Engineer: The target is a DUF2690 domain-containing protein from Actinomycetes.

Target sequence: MTARRKCPTLDPDRRDRQLVELVKVRDPLKTLNRNRRGRYRFAVALASTVAAVTVTATATHAEGTSGGSNYYDGRDPTAPPACNANASQIATRPILDRTTGQQVASIQIFYSWSCGANWIRVTGNPYGGNTTKYIESSLGGWNSEWDPGYDSSYSMMVYAPGAAHINGYVYLFEPGINEWNWKAEGFFSL

Starting minibinder: MSKRERKWEKLFRKGQEKMEEGKEKIKKRFKKQGKELTKEQENFIFRILYRPFPRFMREYSKLL

Folding the sequences together gives this model.
């Protein structure tokens, strides 16, 4: 259960530069910290501007996006130093079908004792469509991952030792996919 | 469910609402240009720009 199947990723130098230039220049989180009076306008302008450029800079797959200042933020739990080698599942949460309300899959929540970091794993996905996962730490780390319809899929890490808290969610989609019409969802906060 | 988790659920739901609003605004802008978004373009926008939206909304609300 350690291996994560990677999607083809965007070309970091080309697509990332186009998206990052629009998002970084108009990144609401970074810009809001610098100019309080302009925050509202930046949020509206960001959505409009990025959408136009994003459409012209088409990409087929992205593994995900991440942020945070800790070494472990955004790193793969199986990569050196292998944070998953000394880890425990510390919680589970249901993923519920939006139509029926029935649990169809699970979010397993892990903590690495050697790294002080959390990640999640989605298990039981019955649909064979895309999966999205989001996790954030009260210490500032976060990642959002997208995978094609794997039975099992896991997020990258966020640094969250001690009294730190984590939040997140998962969406599951049917194959063939409009990612605005998720079939099932789950969430957590620890 | 803990109080913290109930609070997160509310933010999660509000983020979903804002994602739908953002999607509709982008679609409307394209339609004014005589264009329709393809499924791939919609998915890219959703995946890259709006999936971290609950985090964005939380930080934005702190600064209001």

Analyst: Every structure and change in binding here is predicted, not measured.

Engineer: In the model, does giving the binder methionine in place of Glu5, leucine in place of Gln16 and asparagine in place of Arg51 tighten or loosen the complex?

Analyst: It loosens the modelled complex greatly, leaving no reliable pose. Glu5 and Arg51 originally form salt bridges with the target's Arg93 and Glu179, while Gln16 hydrogen-bonds to its Tyr171 and Glu185. The replacements cannot supply those charges, and leucine's side chain cannot hydrogen-bond, but the blame cannot be divided.

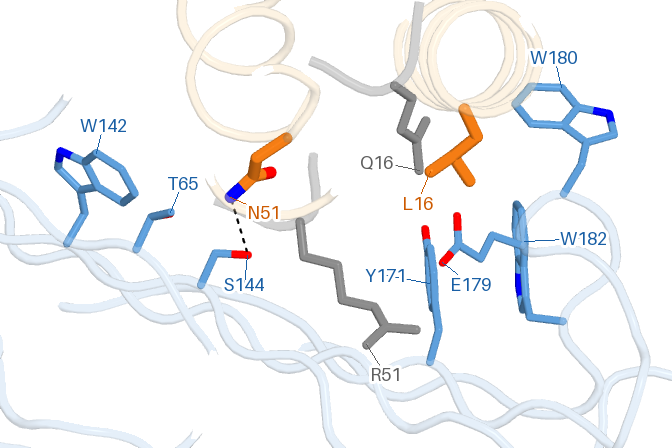
Asparagine in place of Arg51 and leucine in place of Gln16, with target Tyr171, Glu179 and Trp182; old side chains are gray, new ones orange and target residues blue. Each close-up shows one of several predicted models, with close polar atoms joined by dashes; the discussion ignores those that don't recur across predictions.

Engineer: What is the net effect of tyrosine in place of Arg4, methionine in place of Phe12 and valine in place of Met19?

Analyst: A large loss in predicted binding, with no dependable placement. In the incumbent, still the starting design, Arg4 hydrogen-bonds to target His165 and Met19 touches target Trp180. Phe12 lies against the target's Tyr169, Tyr171 and Phe187, an aromatic patch that may prefer a ring, though no mutation is isolated.

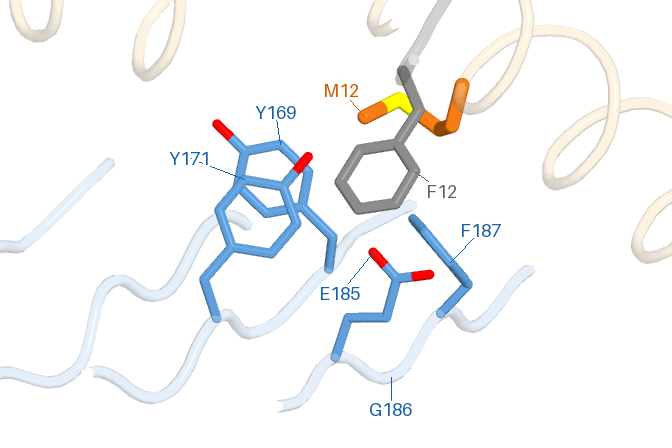
Methionine in place of Phe12, with target Tyr169, Tyr171 and Phe187.

Engineer: Does binding survive aspartate in place of Trp8, tyrosine in place of Phe30 and phenylalanine in place of Arg47?

Analyst: No, predicted binding weakens sharply and the pose becomes uncertain. Trp8, in the first helix, packs against the target's Glu136, Asn167, Gly168, Phe187 and Ser189 and hydrogen-bonds to its backbone. A small, charged aspartate seems a poor substitute. However, Arg47 also touches target Trp146, while Phe30 has no steady contact.

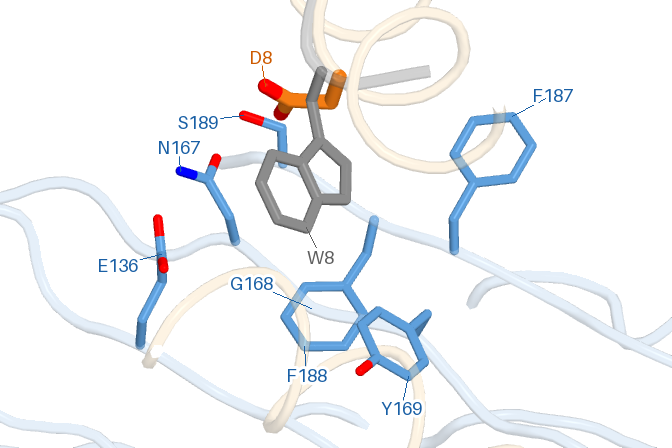
Aspartate in place of Trp8, laid onto the earlier pose, with target Asn167, Gly168 and Phe187.

Engineer: Is a variant with only isoleucine in place of Trp8 worth pursuing?

Analyst: No, it is predicted to bind far worse, without a credible pose. Hydrophobicity alone is apparently insufficient: isoleucine lacks both the broad indole ring and its hydrogen-bond donor.

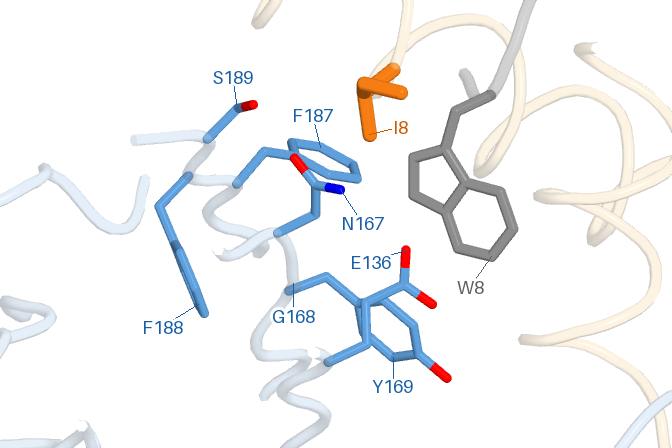
Isoleucine in place of Trp8, with target Asn167, Gly168 and Phe187.

Engineer: Does glutamate in place of Gln41 tighten or loosen the complex?

Analyst: Neither; modelled binding is about the same, although the pose shifts. This second-helix position has no lasting target contact with either side chain, so the added charge presumably finds no partner. The incumbent stays.

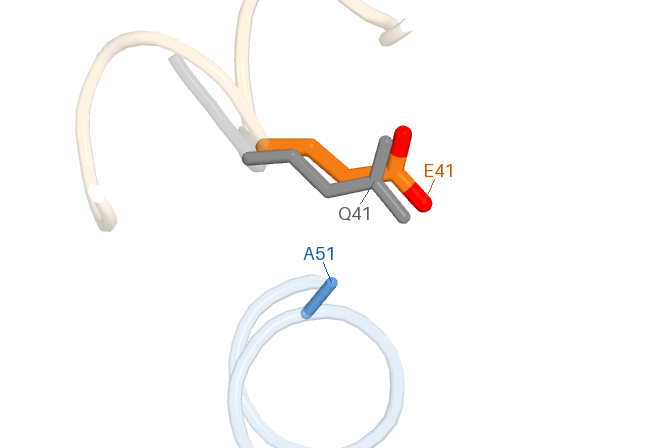
Glutamate in place of Gln41, with target Ala51 and the old binder laid onto the new pose.

Engineer: What is the net effect of phenylalanine in place of Leu63?

Analyst: Essentially none on predicted binding. The pose moves, but neither residue, near the end of the second helix, settles against the target. Leu63 stays.

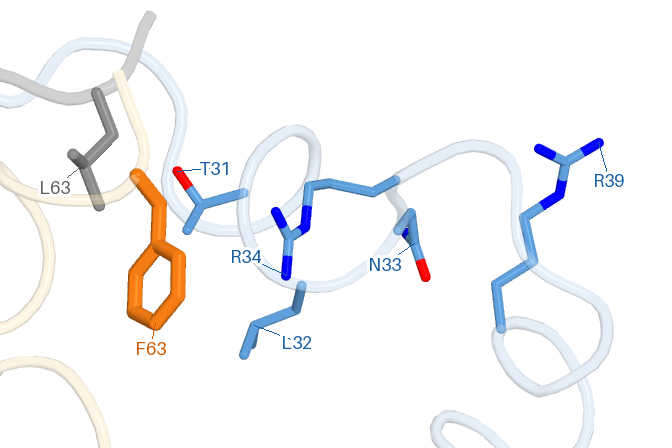
Phenylalanine in place of Leu63, with target Leu32, Asn33 and Arg34.

Engineer: Does binding survive leucine in place of Glu9, lysine in place of Arg51 and glutamate in place of Pro52?

Analyst: Yes, predicted binding improves, and this variant becomes the incumbent. Leu9 keeps the contact with target Phe187, a ring that should suit a nonpolar neighbor. Lys51 pairs with target Glu63, giving up arginine's contacts with Thr132, Trp146, Tyr169 and Glu179. Glu52 has no steady partner, but removing proline may ease the helix.

In the shifted pose, binder Phe53 gains target Tyr169 and Tyr171, while binder Trp8, Phe12 and Met19 lose some packing. The credit belongs to the mutations jointly.

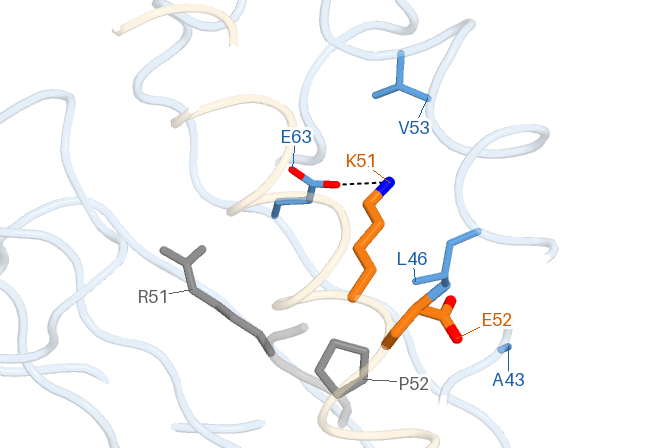
Lysine in place of Arg51 and glutamate in place of Pro52, with target Leu46, Val53 and Glu63.

Engineer: Is arginine in place of Lys23 worth pursuing?

Analyst: Yes, it is expected to bind better and is carried forward. Both residues rest against target Trp180, and the pose shifts. Arginine's flat, charged tip may lie better on the indole, though the contacts alone do not explain the gain.

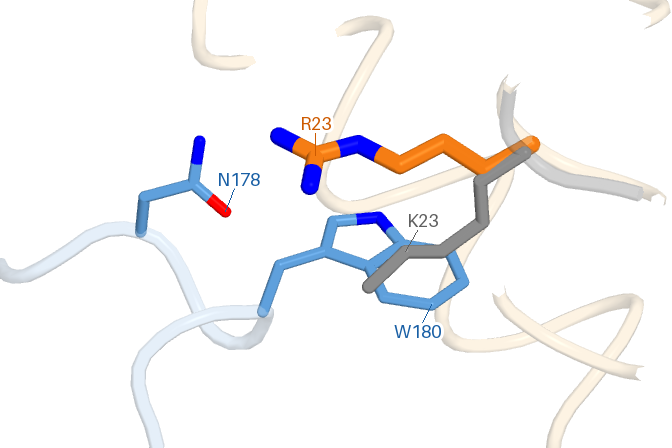
Arginine in place of Lys23, with target Asn178 and Trp180.

Engineer: Do glutamine in place of Arg23 and aspartate in place of Glu40 tighten or loosen the complex?

Analyst: They loosen it in the model, so Arg23 stays. Gln23 still touches target Trp180 but offers the ring no positive charge, which may matter. Position 40 has no stable contact either way, yet cannot be excluded, and binder Trp8 slips off target Phe188.

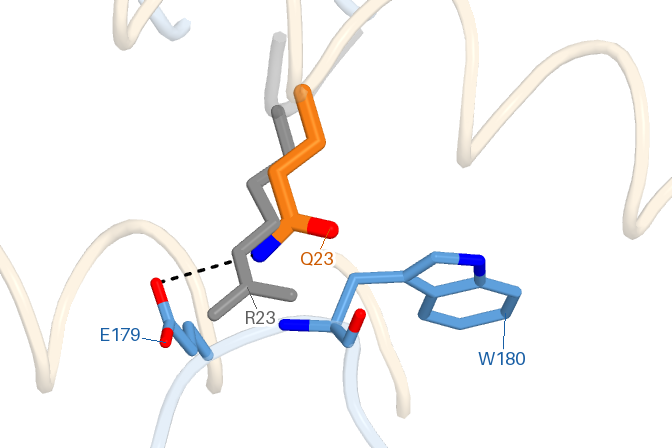
Glutamine in place of Arg23, with target Glu179 and Trp180.

Engineer: What is the net effect of aspartate in place of Lys39 and arginine in place of Met57?

Analyst: A loss in predicted binding, so both are dropped. The old residues only graze the target, whereas Asp39 hydrogen-bonds to its Asn178, and Arg57 pairs with its Glu136 and touches Tyr169. But as the pose shifts, binder Arg47 loses a salt bridge to target Glu63, and binder Ser61 a hydrogen bond to target Glu136. The new contacts may simply displace better ones.

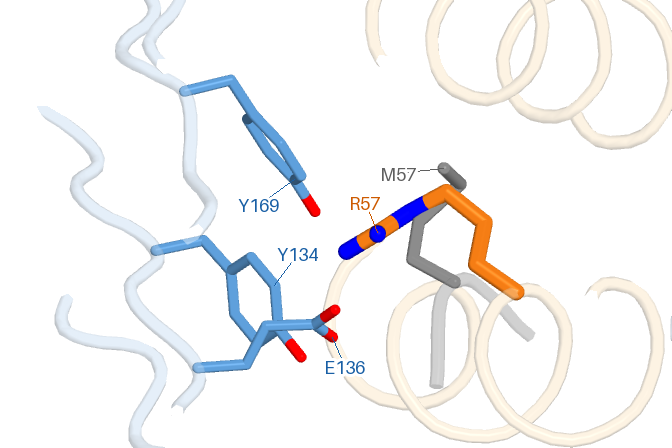
Arginine in place of Met57, with target Tyr134, Glu136 and Tyr169.

Engineer: Does binding survive histidine in place of Glu59?

Analyst: Yes, predicted binding is about intact, and the incumbent stands. Neither residue engages the target consistently. The altered pose brings binder Glu42 near the like-charged target Glu179, without evident net cost.

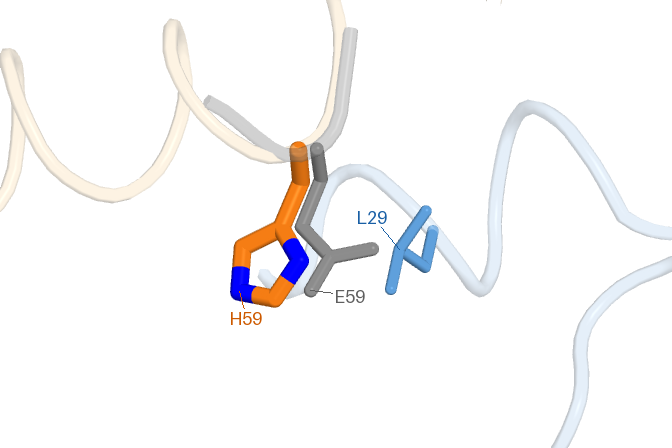
Histidine in place of Glu59, with target Leu29.

Engineer: Is a variant with valine in place of Trp8, phenylalanine in place of Met19 and glutamate in place of Met57 worth pursuing?

Analyst: No, its predicted binding is far worse, with no trustworthy pose. Met19 normally touches target Trp180, and Glu57 might repel target Glu136. Given the isoleucine result, though, removing Trp8 from around target Gly168 and Phe187 could be enough.

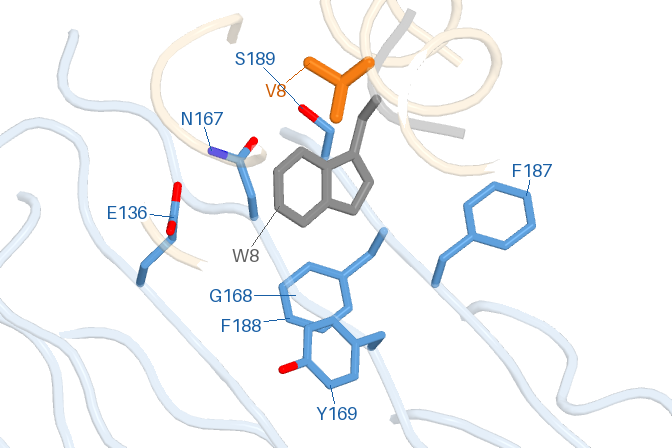
Valine in place of Trp8, laid onto the earlier pose, with target Gly168, Phe187 and Phe188.

Engineer: Do lysine in place of Tyr50 and glutamate in place of Pro54 tighten or loosen the complex?

Analyst: They tighten the modelled complex, making a new incumbent. Tyr50 and Pro54 offer only packing, against the target's Thr132, Trp146 and Tyr171, and its Tyr134 and Ser144, respectively. Both replacements hydrogen-bond to target Ser144 and Tyr169 while retaining some packing, suggesting that these hydroxyl-bearing residues favor polar partners. Binder Arg58 also gains a hydrogen bond to target Tyr134, though binder Trp8 loses its bond to target Gly168. Neither mutation is tested alone.

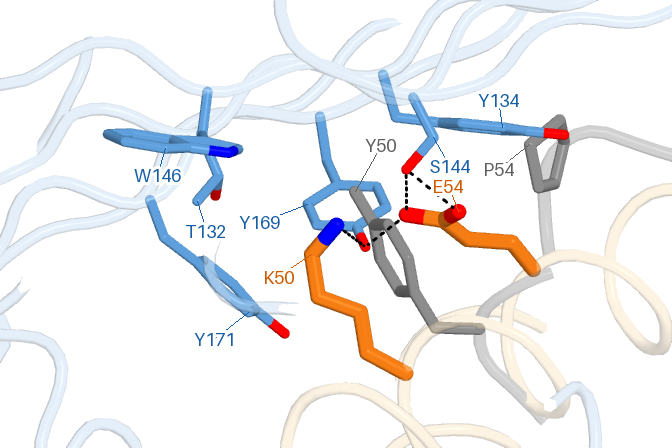
Lysine in place of Tyr50 and glutamate in place of Pro54, with target Tyr134, Ser144 and Tyr169.

Engineer: What is the net effect of leucine in place of Glu5, phenylalanine in place of Leu9 and valine in place of Ile45?

Analyst: A loss in predicted binding, so the incumbent remains. Position 9 still touches target Phe187, and position 45 stays peripheral. Leu5 packs against the target but forfeits the salt bridge to its Arg93 and the hydrogen bond to its Ser189 backbone. That is a plausible cause, consistent with the earlier methionine variant, though never isolated.

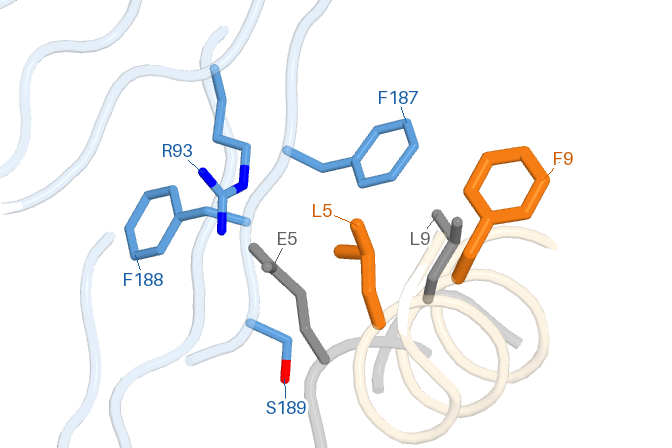
Leucine in place of Glu5 and phenylalanine in place of Leu9, with target Arg93, Phe187 and Ser189.

Engineer: Does binding survive valine in place of Glu42, glutamate in place of Phe46 and valine in place of Glu52?

Analyst: Yes, it is roughly unchanged in the prediction, and the variant is not adopted. Glu46 gives up phenylalanine's packing against the target's Tyr171, Phe173 and Trp182 but hydrogen-bonds to its Trp180. Val42 keeps its packing but loses a backbone hydrogen bond to that tryptophan, and Val52 hardly reaches the target. Binder Ile26 and Lys27 move onto target Trp180, perhaps compensating.

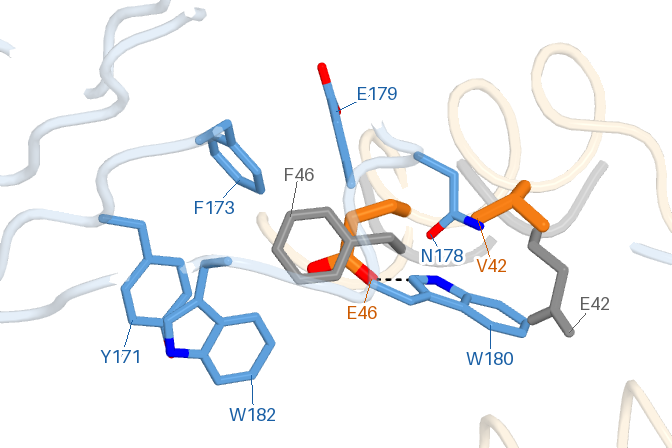
Glutamate in place of Phe46 and valine in place of Glu42, with target Tyr171, Phe173 and Trp180.

Engineer: Which design is best overall?

Analyst: The incumbent, carrying Leu9, Arg23, Lys50, Lys51, Glu52 and Glu54. It is predicted to bind far better than the start, with a confidently modelled interface.

Final sequence: MSKRERKWLKLFRKGQEKMEEGREKIKKRFKKQGKELTKEQENFIFRILKKEFERFMREYSKLL

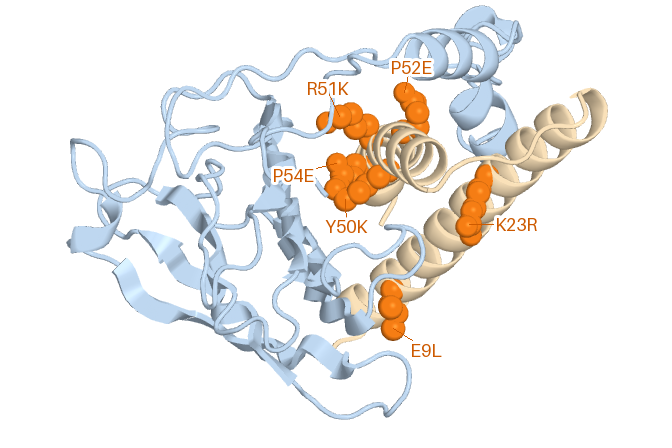
The final complex, with the target pale blue, the binder pale orange and side chains that differ from the start as orange spheres.

Engineer: What does this target want from a binder?

Analyst: The predictions favor tryptophan at binder position 8, against target Gly168 and Phe187, and arginine at 23, against target Trp180; single mutations support both. Grouped mutations suggest an acid at 5 for target Arg93, leucine at 9 for target Phe187, an aromatic at 12 for target Tyr169, and glutamine at 16 for target Tyr171 and Glu185. On the second helix, they favor long polar side chains at 50 and 54 for target Ser144 and Tyr169, while Phe46 covers an aromatic patch but appears replaceable alongside other changes.

The predictions argue against shrinking Trp8, trading charged or hydrogen-bonding partners for plain hydrophobic packing at 5, and adding contacts that disrupt existing ones. The substitutions tried at noncontacting positions 41, 59 and 63 offer no expected gain.